Mutating a minibinder against a PilZ domain protein

The target is a PilZ domain-containing protein from Chromatiales. Its binding site is a sheet of strands bearing Met38, Leu40, Trp74, Asp76 and Trp85, bordered by loops.

Target sequence: MHKRAYDRFSPPSTMEVVDKLSGSTLGVLINISKAGFMMLSEGNCPEAGDIHQVQLIDPDSGEPDVSVGATCLWNDEANARHSYWSGFQIIDISPEDQAKLDNYLQLLERSPQGNL

Starting binder, 94 residues: GEEEVFKKISKEILEIIIEFIKDLILFLLRSINSEDEDDFGPDPESVEEYHIRKMKKIIAENGGGDSEELERIVEKIVREIYKRLMEKKEKRKQ

Predicted complex (target, then binder):
Amino acid sequence: MHKRAYDRFSPPSTMEVVDKLSGSTLGVLINISKAGFMMLSEGNCPEAGDIHQVQLIDPDSGEPDVSVGATCLWNDEANARHSYWSGFQIIDISPEDQAKLDNYLQLLERSPQGNL
Amino acid sequence: GEEEVFKKISKEILEIIIEFIKDLILFLLRSINSEDEDDFGPDPESVEEYHIRKMKKIIAENGGGDSEELERIVEKIVREIYKRLMEKKEKRKQ
Repeated sequence: MHKRAYDRFSPPSTMEVVDKLSGSTLGVLINISKAGFMMLSEGNCPEAGDIHQVQLIDPDSGEPDVSVGATCLWNDEANARHSYWSGFQIIDISPEDQAKLDNYLQLLERSPQGNL
Repeated sequence: GEEEVFKKISKEILEIIIEFIKDLILFLLRSINSEDEDDFGPDPESVEEYHIRKMKKIIAENGGGDSEELERIVEKIVREIYKRLMEKKEKRKQ
């Protein structure tokens, strides 16, 4: 009986997934958990099995700013504008970034729709 | 004048909103046949929230004086659609 071990949370504001090597935005963060995240990208479709070093960041405030290594597990074509849904597993995260991620998830759990 | 610009923006905004709603419906229809989600699988709730947030942002940026009311109406419609389609998913799993 496998269900999600960790809750997923939708960010209340735009969060980006940025490729740390190129500096290019891969897509927008759709949800995030302790173990992984879902992304929507335009133009480029992450390939399943690919490994990315990414920065999860709110481009307006600069916080949170969480660096992780993640592997793409799946992708699916969205119906509009050559867009792609994709899911990632977090496979590498420093203790410092783990603390930032945990803190962010606690904030989202408390009041995602009421958090200004 | 301003009334003509507001009217044109509202029509264009409505067309964009309808396209987002169609995208969500198609995603949810595919989700009806999907296996249960695990820690890494697709998440219909997150997709609904993204669509609502995106549509509200578009309305706020282009909507003028009535944007708050339109935002509430759009959110209500989208959540009702989501609820009805996800109820169908639960029935199929019975």

The binder meets this site with its second and third helices and the loop between them. All structures and effects here come from computation, not experiment. Each trial mutates the template, meaning the best binder so far.

Trial 1. Does I16R/D23A/R30K strengthen or weaken the complex?

Result: It is predicted to weaken it greatly. In helix 2, Arg30 forms a salt bridge with target Asp76 and a hydrogen bond to the Glu77 backbone. Ile16 only grazes target Arg81, as Asp23 does Asn79 and Ala80. The variant cannot be placed reliably, and this trial alone cannot apportion the blame.

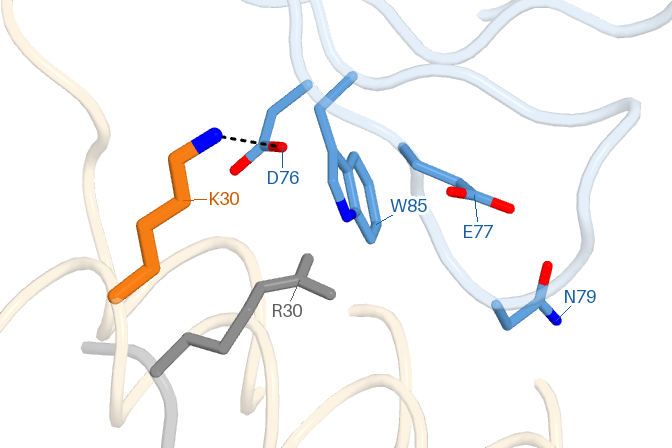
R30K near target Asp76, Glu77, Asn79 and Trp85, with the old side chain gray, the new one orange and target residues blue. These views use one predicted model apiece and draw its polar contacts as dashes; the text goes by what most predictions agree on, which may be fewer bonds.

Trial 2. What is the verdict on D23A alone?

Result: Highly detrimental to predicted binding. Despite its light contact with target Asn79 and Ala80, trimming Asp23 to a methyl group leaves no dependable docking. Alanine may be too small here, and this mutation could account for the previous loss.

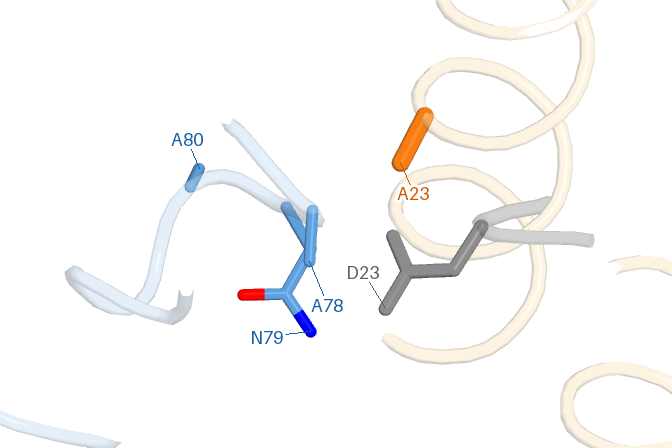
D23A beside target Ala78, Asn79 and Ala80.

Trial 3. Relative to the template, would G41F be expected to raise or lower binding?

Result: Lower it, most likely by a lot. Gly41, in the binder's loop, hydrogen-bonds through its backbone to target Arg8. With phenylalanine, no convincing complex emerges. Glycine allows tight turns and close approach, which a bulky ring probably obstructs.

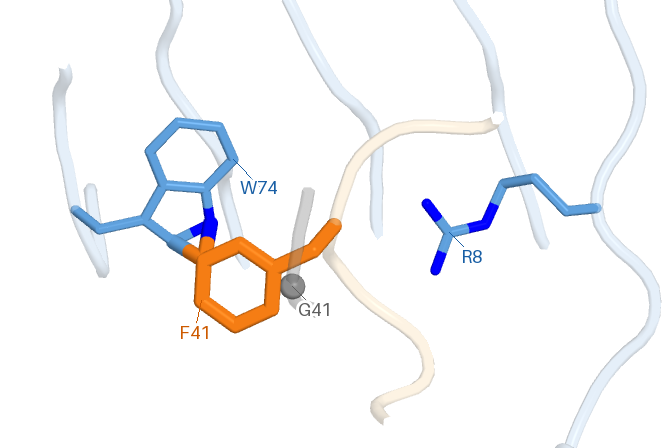
G41F near target Arg8 and Trp74.

Trial 4. Is I13V/D23A/D39E/A60K worth making?

Result: Probably not; binding is predicted to fall. Loop residue Asp39 rests against target Arg4 and Ala5 and hydrogen-bonds with Ala5, Tyr6 and Arg8, while Ile13 and Ala60 make no lasting contact. The variant's placement is uncertain. Since D23A is harmful alone, little can be concluded about the longer glutamate.

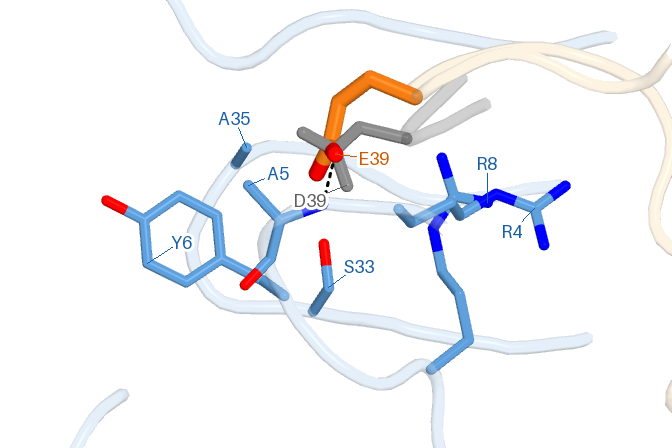
D39E near target Arg4, Ala5, Tyr6 and Arg8.

Trial 5. Does E49Y make the complex stronger or weaker?

Result: Stronger, by prediction. Glu49 in helix 3 merely brushes target Ser10, whereas tyrosine lies against Ser10, Pro12, Gln113 and Leu116. Its broad ring probably suits the nonpolar proline and leucine better than a carboxylate does. The binder's loop also shifts: Asp39 and Gly41 gain backbone bonds to target Arg4, while the Gly41 bond to Arg8 and the Asp43 salt bridge to Arg4 disappear. E49Y enters the template.

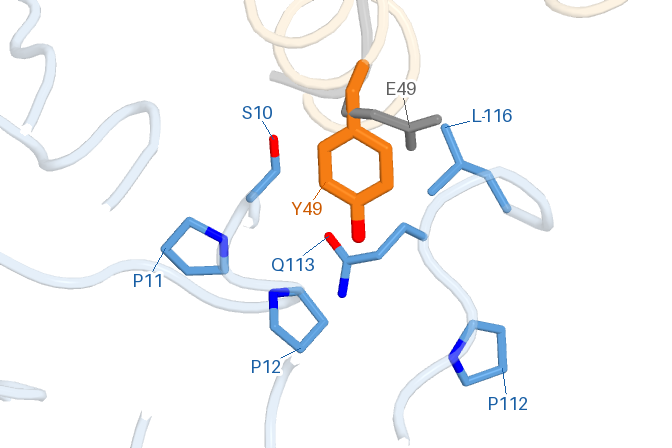
E49Y among target Ser10, Pro12, Gln113 and Leu116.

Trial 6. How should D23M be judged?

Result: As very detrimental to modelled binding. Asp23 now hydrogen-bonds to the backbone of target Asn79, which methionine's side chain cannot do. No trustworthy arrangement is found, suggesting that in these surroundings the longer chain cannot make up for that bond.

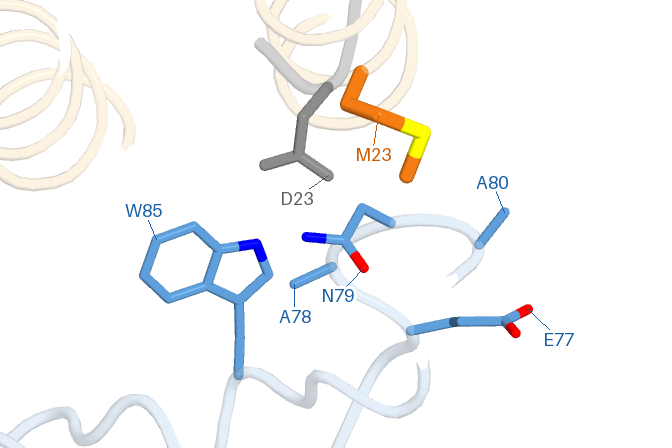
D23M near target Asn79, Ala80 and Trp85.

Trial 7. Should L26K/E37Q/G41R raise or lower binding relative to the template?

Result: Lower it sharply, the prediction says. Binder Leu26 leans on target Asn79, Glu37 skims Lys3, and the Gly41 backbone bonds to Arg4. The variant has no well-defined binding mode. Losing glycine again is a plausible cause, though added positive charge near the target's basic N-terminus may contribute.

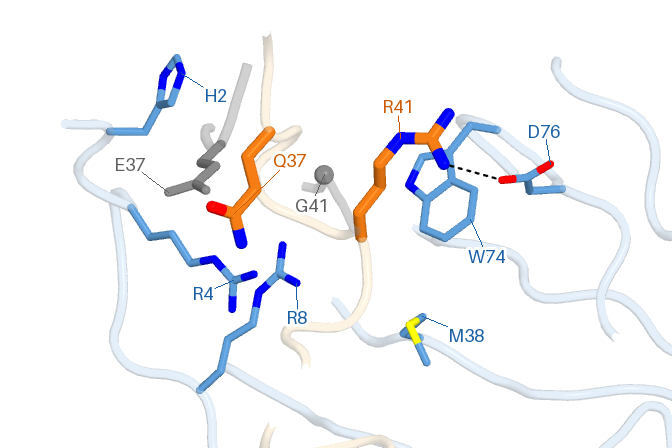
G41R and E37Q near target His2, Arg4, Arg8 and Trp74.

Trial 8. Would R30E/Y49R/K56M pay off?

Result: Probably not; a steep fall in binding is predicted. R30E puts a negative charge opposite target Asp76, and Y49R removes the ring from Pro12 and Leu116. K56M, in helix 3, gives up the amine that hydrogen-bonds to the target's Leu116 backbone. Any of these could explain why the variant finds no settled position.

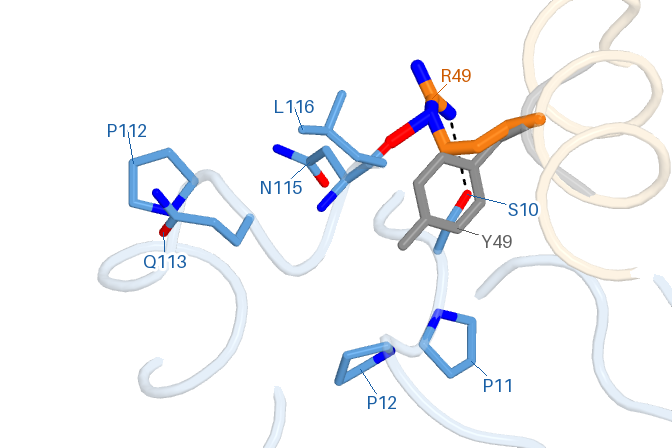
Y49R near target Ser10, Pro12, Gln113 and Leu116.

Trial 9. Does L26D/R30K/E37D strengthen the complex or weaken it?

Result: It is computed to strengthen it. Lys30 keeps arginine's links to target Asp76 and Glu77, so lysine is tolerated there. Asp37 gains a hydrogen bond to target His2, while Asp26 has less contact with Asn79 than leucine had. Binder Gly41 regains its bond to Arg8 and Asp43 its salt bridge to Arg4, as the loop's backbone bonds to Arg4 lapse. No single mutation can be credited, and all three are kept.

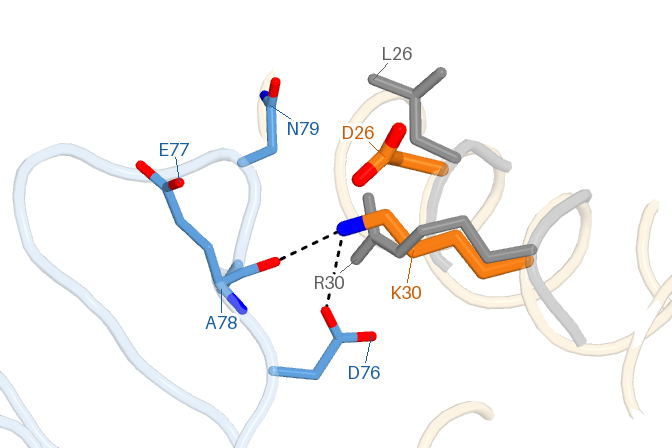
R30K and L26D beside target Asp76, Glu77 and Asn79.

Trial 10. What is the verdict on D23M/H51A/V78G/K88E?

Result: Beneficial, as modelled. Position 23 trades its contact and hydrogen bond with target Asn79 for methionine against Trp85. Meanwhile His51 in helix 3, which lay on that same tryptophan, becomes an alanine with no regular contact. Since D23M alone fares badly in trial 6, shrinking His51 may make room for it, although the template has also changed since then. Positions 78 and 88 in helix 4 stay off the target. All four carry forward.

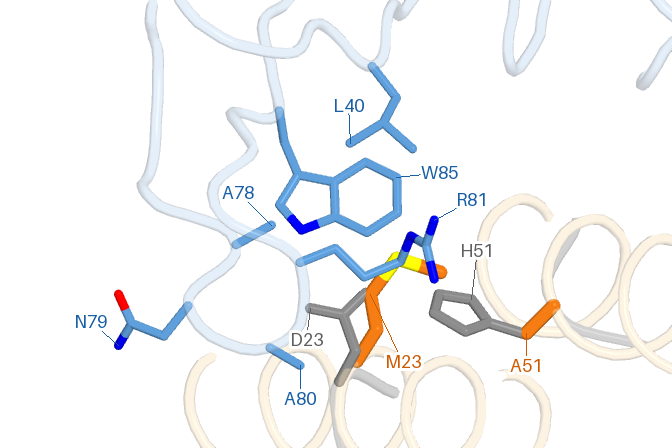
D23M and H51A near target Leu40, Asn79, Ala80 and Trp85.

Trial 11. Compared with the template, is R53V likely to raise or lower binding?

Result: A large drop is expected. Arg53 reaches from helix 3 to lie along target Pro12 and Ser13. Valine is short, branched and less comfortable in a helix, so it probably cannot span that gap. The modelled complex becomes unreliable.

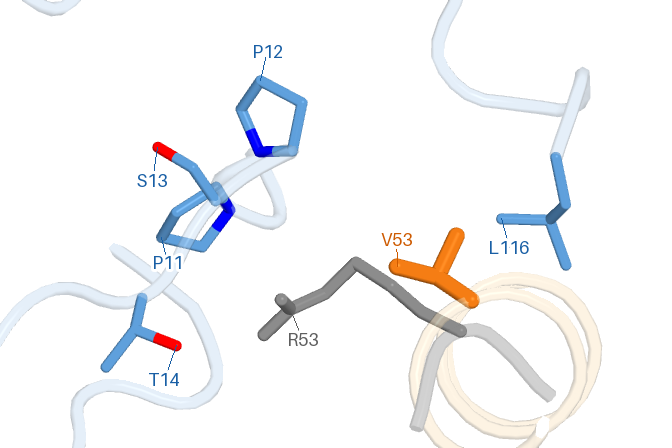
R53V, laid onto the template's pose, near target Pro12, Ser13 and Leu116.

Trial 12. Is K22R/D37A/D39Q/V47T worthwhile?

Result: Probably not; predicted binding falls a long way. Binder Lys22 has no regular contact, and Asp37 now only skims target Met1 and Lys3. D39Q alters a residue bonded to target Ala5, Tyr6 and Arg8, and V47T puts a hydroxyl where valine meets Trp85. Those two are plausible culprits, but without a credible docking the cause stays open.

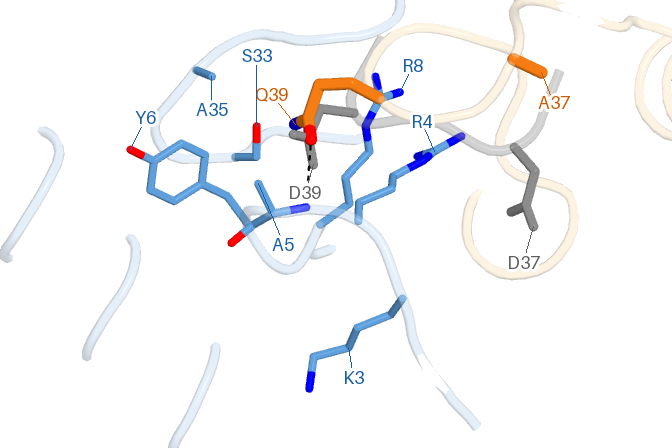
D39Q and D37A near target Lys3, Arg4, Ala5, Tyr6 and Arg8.

Trial 13. Does R84A strengthen or weaken the complex?

Result: It does neither appreciably, by prediction. Position 84 in helix 4 makes no sustained target contact as arginine or alanine, which fits the lack of effect. The template keeps Arg84.

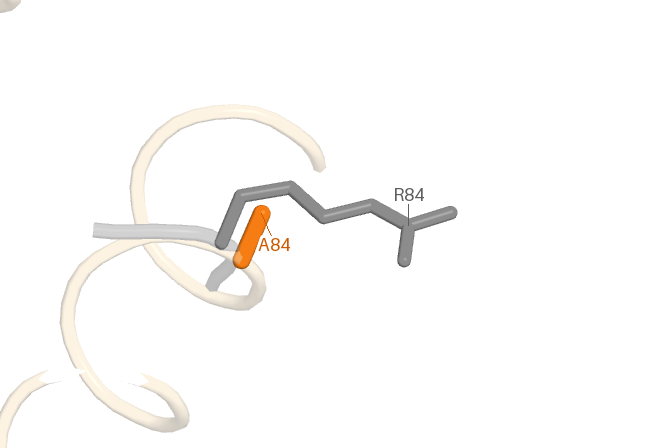
R84A, with no target residue close enough to be drawn.

Trial 14. What is the call on D39N/I52L/R53Q?

Result: Strongly detrimental to computed binding. D39N removes a negative charge near target Arg4 and Arg8, while I52L changes a helix 3 residue with no consistent contact. R53Q shortens and neutralizes the side chain along target Pro12 and Ser13. The variant docks without certainty, and the R53V result makes position 53 a reasonable suspect.

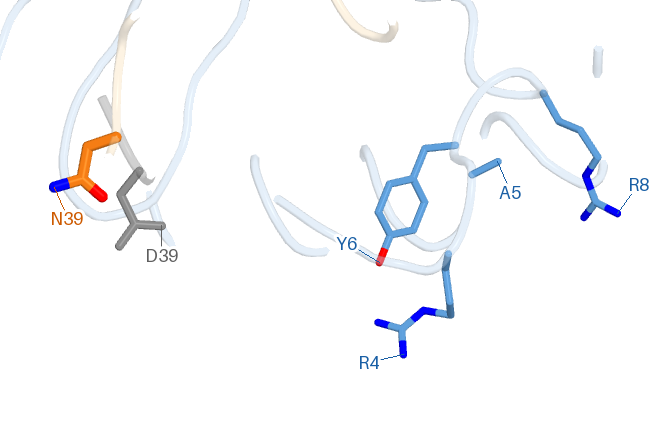
D39N near target Arg4, Ala5, Tyr6 and Arg8.

Trial 15. Against the template, would D39P/K54E/L85Y be expected to raise or lower binding?

Result: Raise it, most likely. Pro39 gives up aspartate's contacts with target Arg4, Ala5 and Tyr6 and only brushes Arg8, so that network is dispensable. Glu54 in helix 3 just reaches target Thr14, and binder Tyr85 stays clear of the interface.

Elsewhere, binder Arg53 gains hydrogen bonds to the backbone of target Pro11 and Ser13, and Asp26 settles against Asn79. Binder Asp38 and Ser46 lose bonds to Arg4 and Ser10, respectively. Proline may stiffen the loop helpfully, but its effect is not isolated. All three join the template.

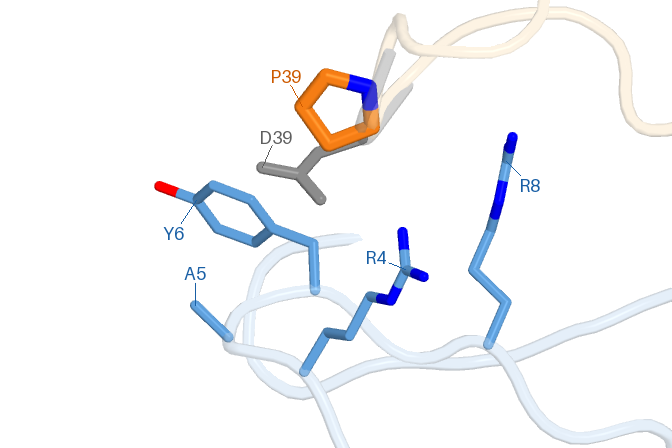
D39P near target Arg4, Ala5, Tyr6 and Arg8.

Trial 16. Is M23A/K30V/G41I/I52Y worth adopting?

Result: Probably not; much weaker binding is predicted. M23A removes the chain nestled among target Leu40, Ala80 and Trp85, and K30V forfeits the salt bridge to Asp76. G41I adds bulk where the backbone bonds to target Arg8, and I52Y enlarges a residue now touching Leu116. No stable placement is predicted, and the causes cannot be separated.

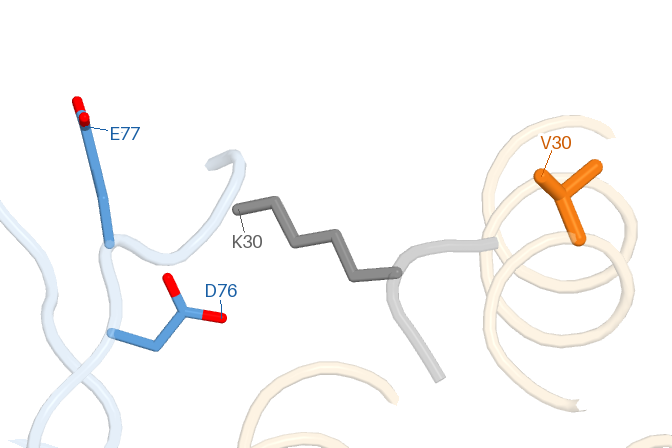
K30V, laid onto the template's pose, opposite target Asp76 and Glu77.

The best design overall comes from trial 15 and carries D23M/L26D/R30K/E37D/D39P/E49Y/H51A/K54E/V78G/L85Y/K88E. Its interface is modelled with confidence, and its predicted binding is far better than the starting binder's.

Final binder: GEEEVFKKISKEILEIIIEFIKMLIDFLLKSINSEDDDPFGPDPESVEYYAIREMKKIIAENGGGDSEELERIVEKIGREIYKRYMEEKEKRKQ

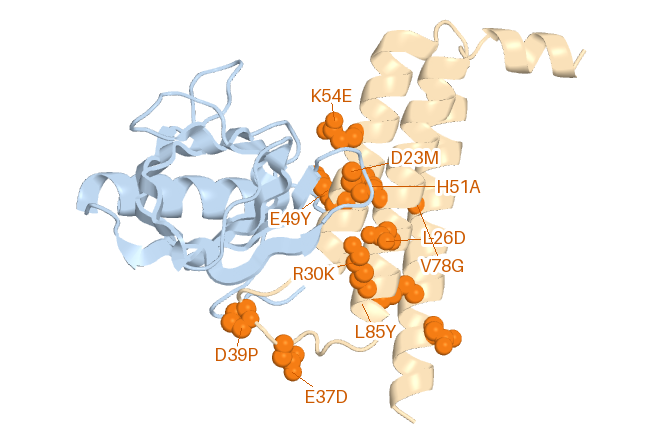
The final complex, with the target pale blue, the binder pale orange and side chains that differ from the start as orange spheres.

For this target, the predictions favor nonpolar cover over Met38, Leu40 and Trp85, supplied by binder Met23, Phe27, Val47 and Tyr50, with methionine favored only in designs that also have Ala51. They favor lysine or arginine at binder position 30, facing target Asp76. In the binder's loop, Gly41 bonds to target Arg8, Phe40 and Pro42 engage the strand around Trp74, and Asp43, with nearby Ser46, bonds to Asn31. Helix 3 does best with an aromatic Tyr49 against target Pro12 and Leu116 and a long Arg53 along Pro11 to Ser13, joined by Lys56 at Leu116.

The predictions argue against alanine at binder position 23, bulk at 41 and a shorter side chain at 53. Less directly, since those mutations come only in groups, they also disfavor losing the positive charge at 30 or the ring at 49.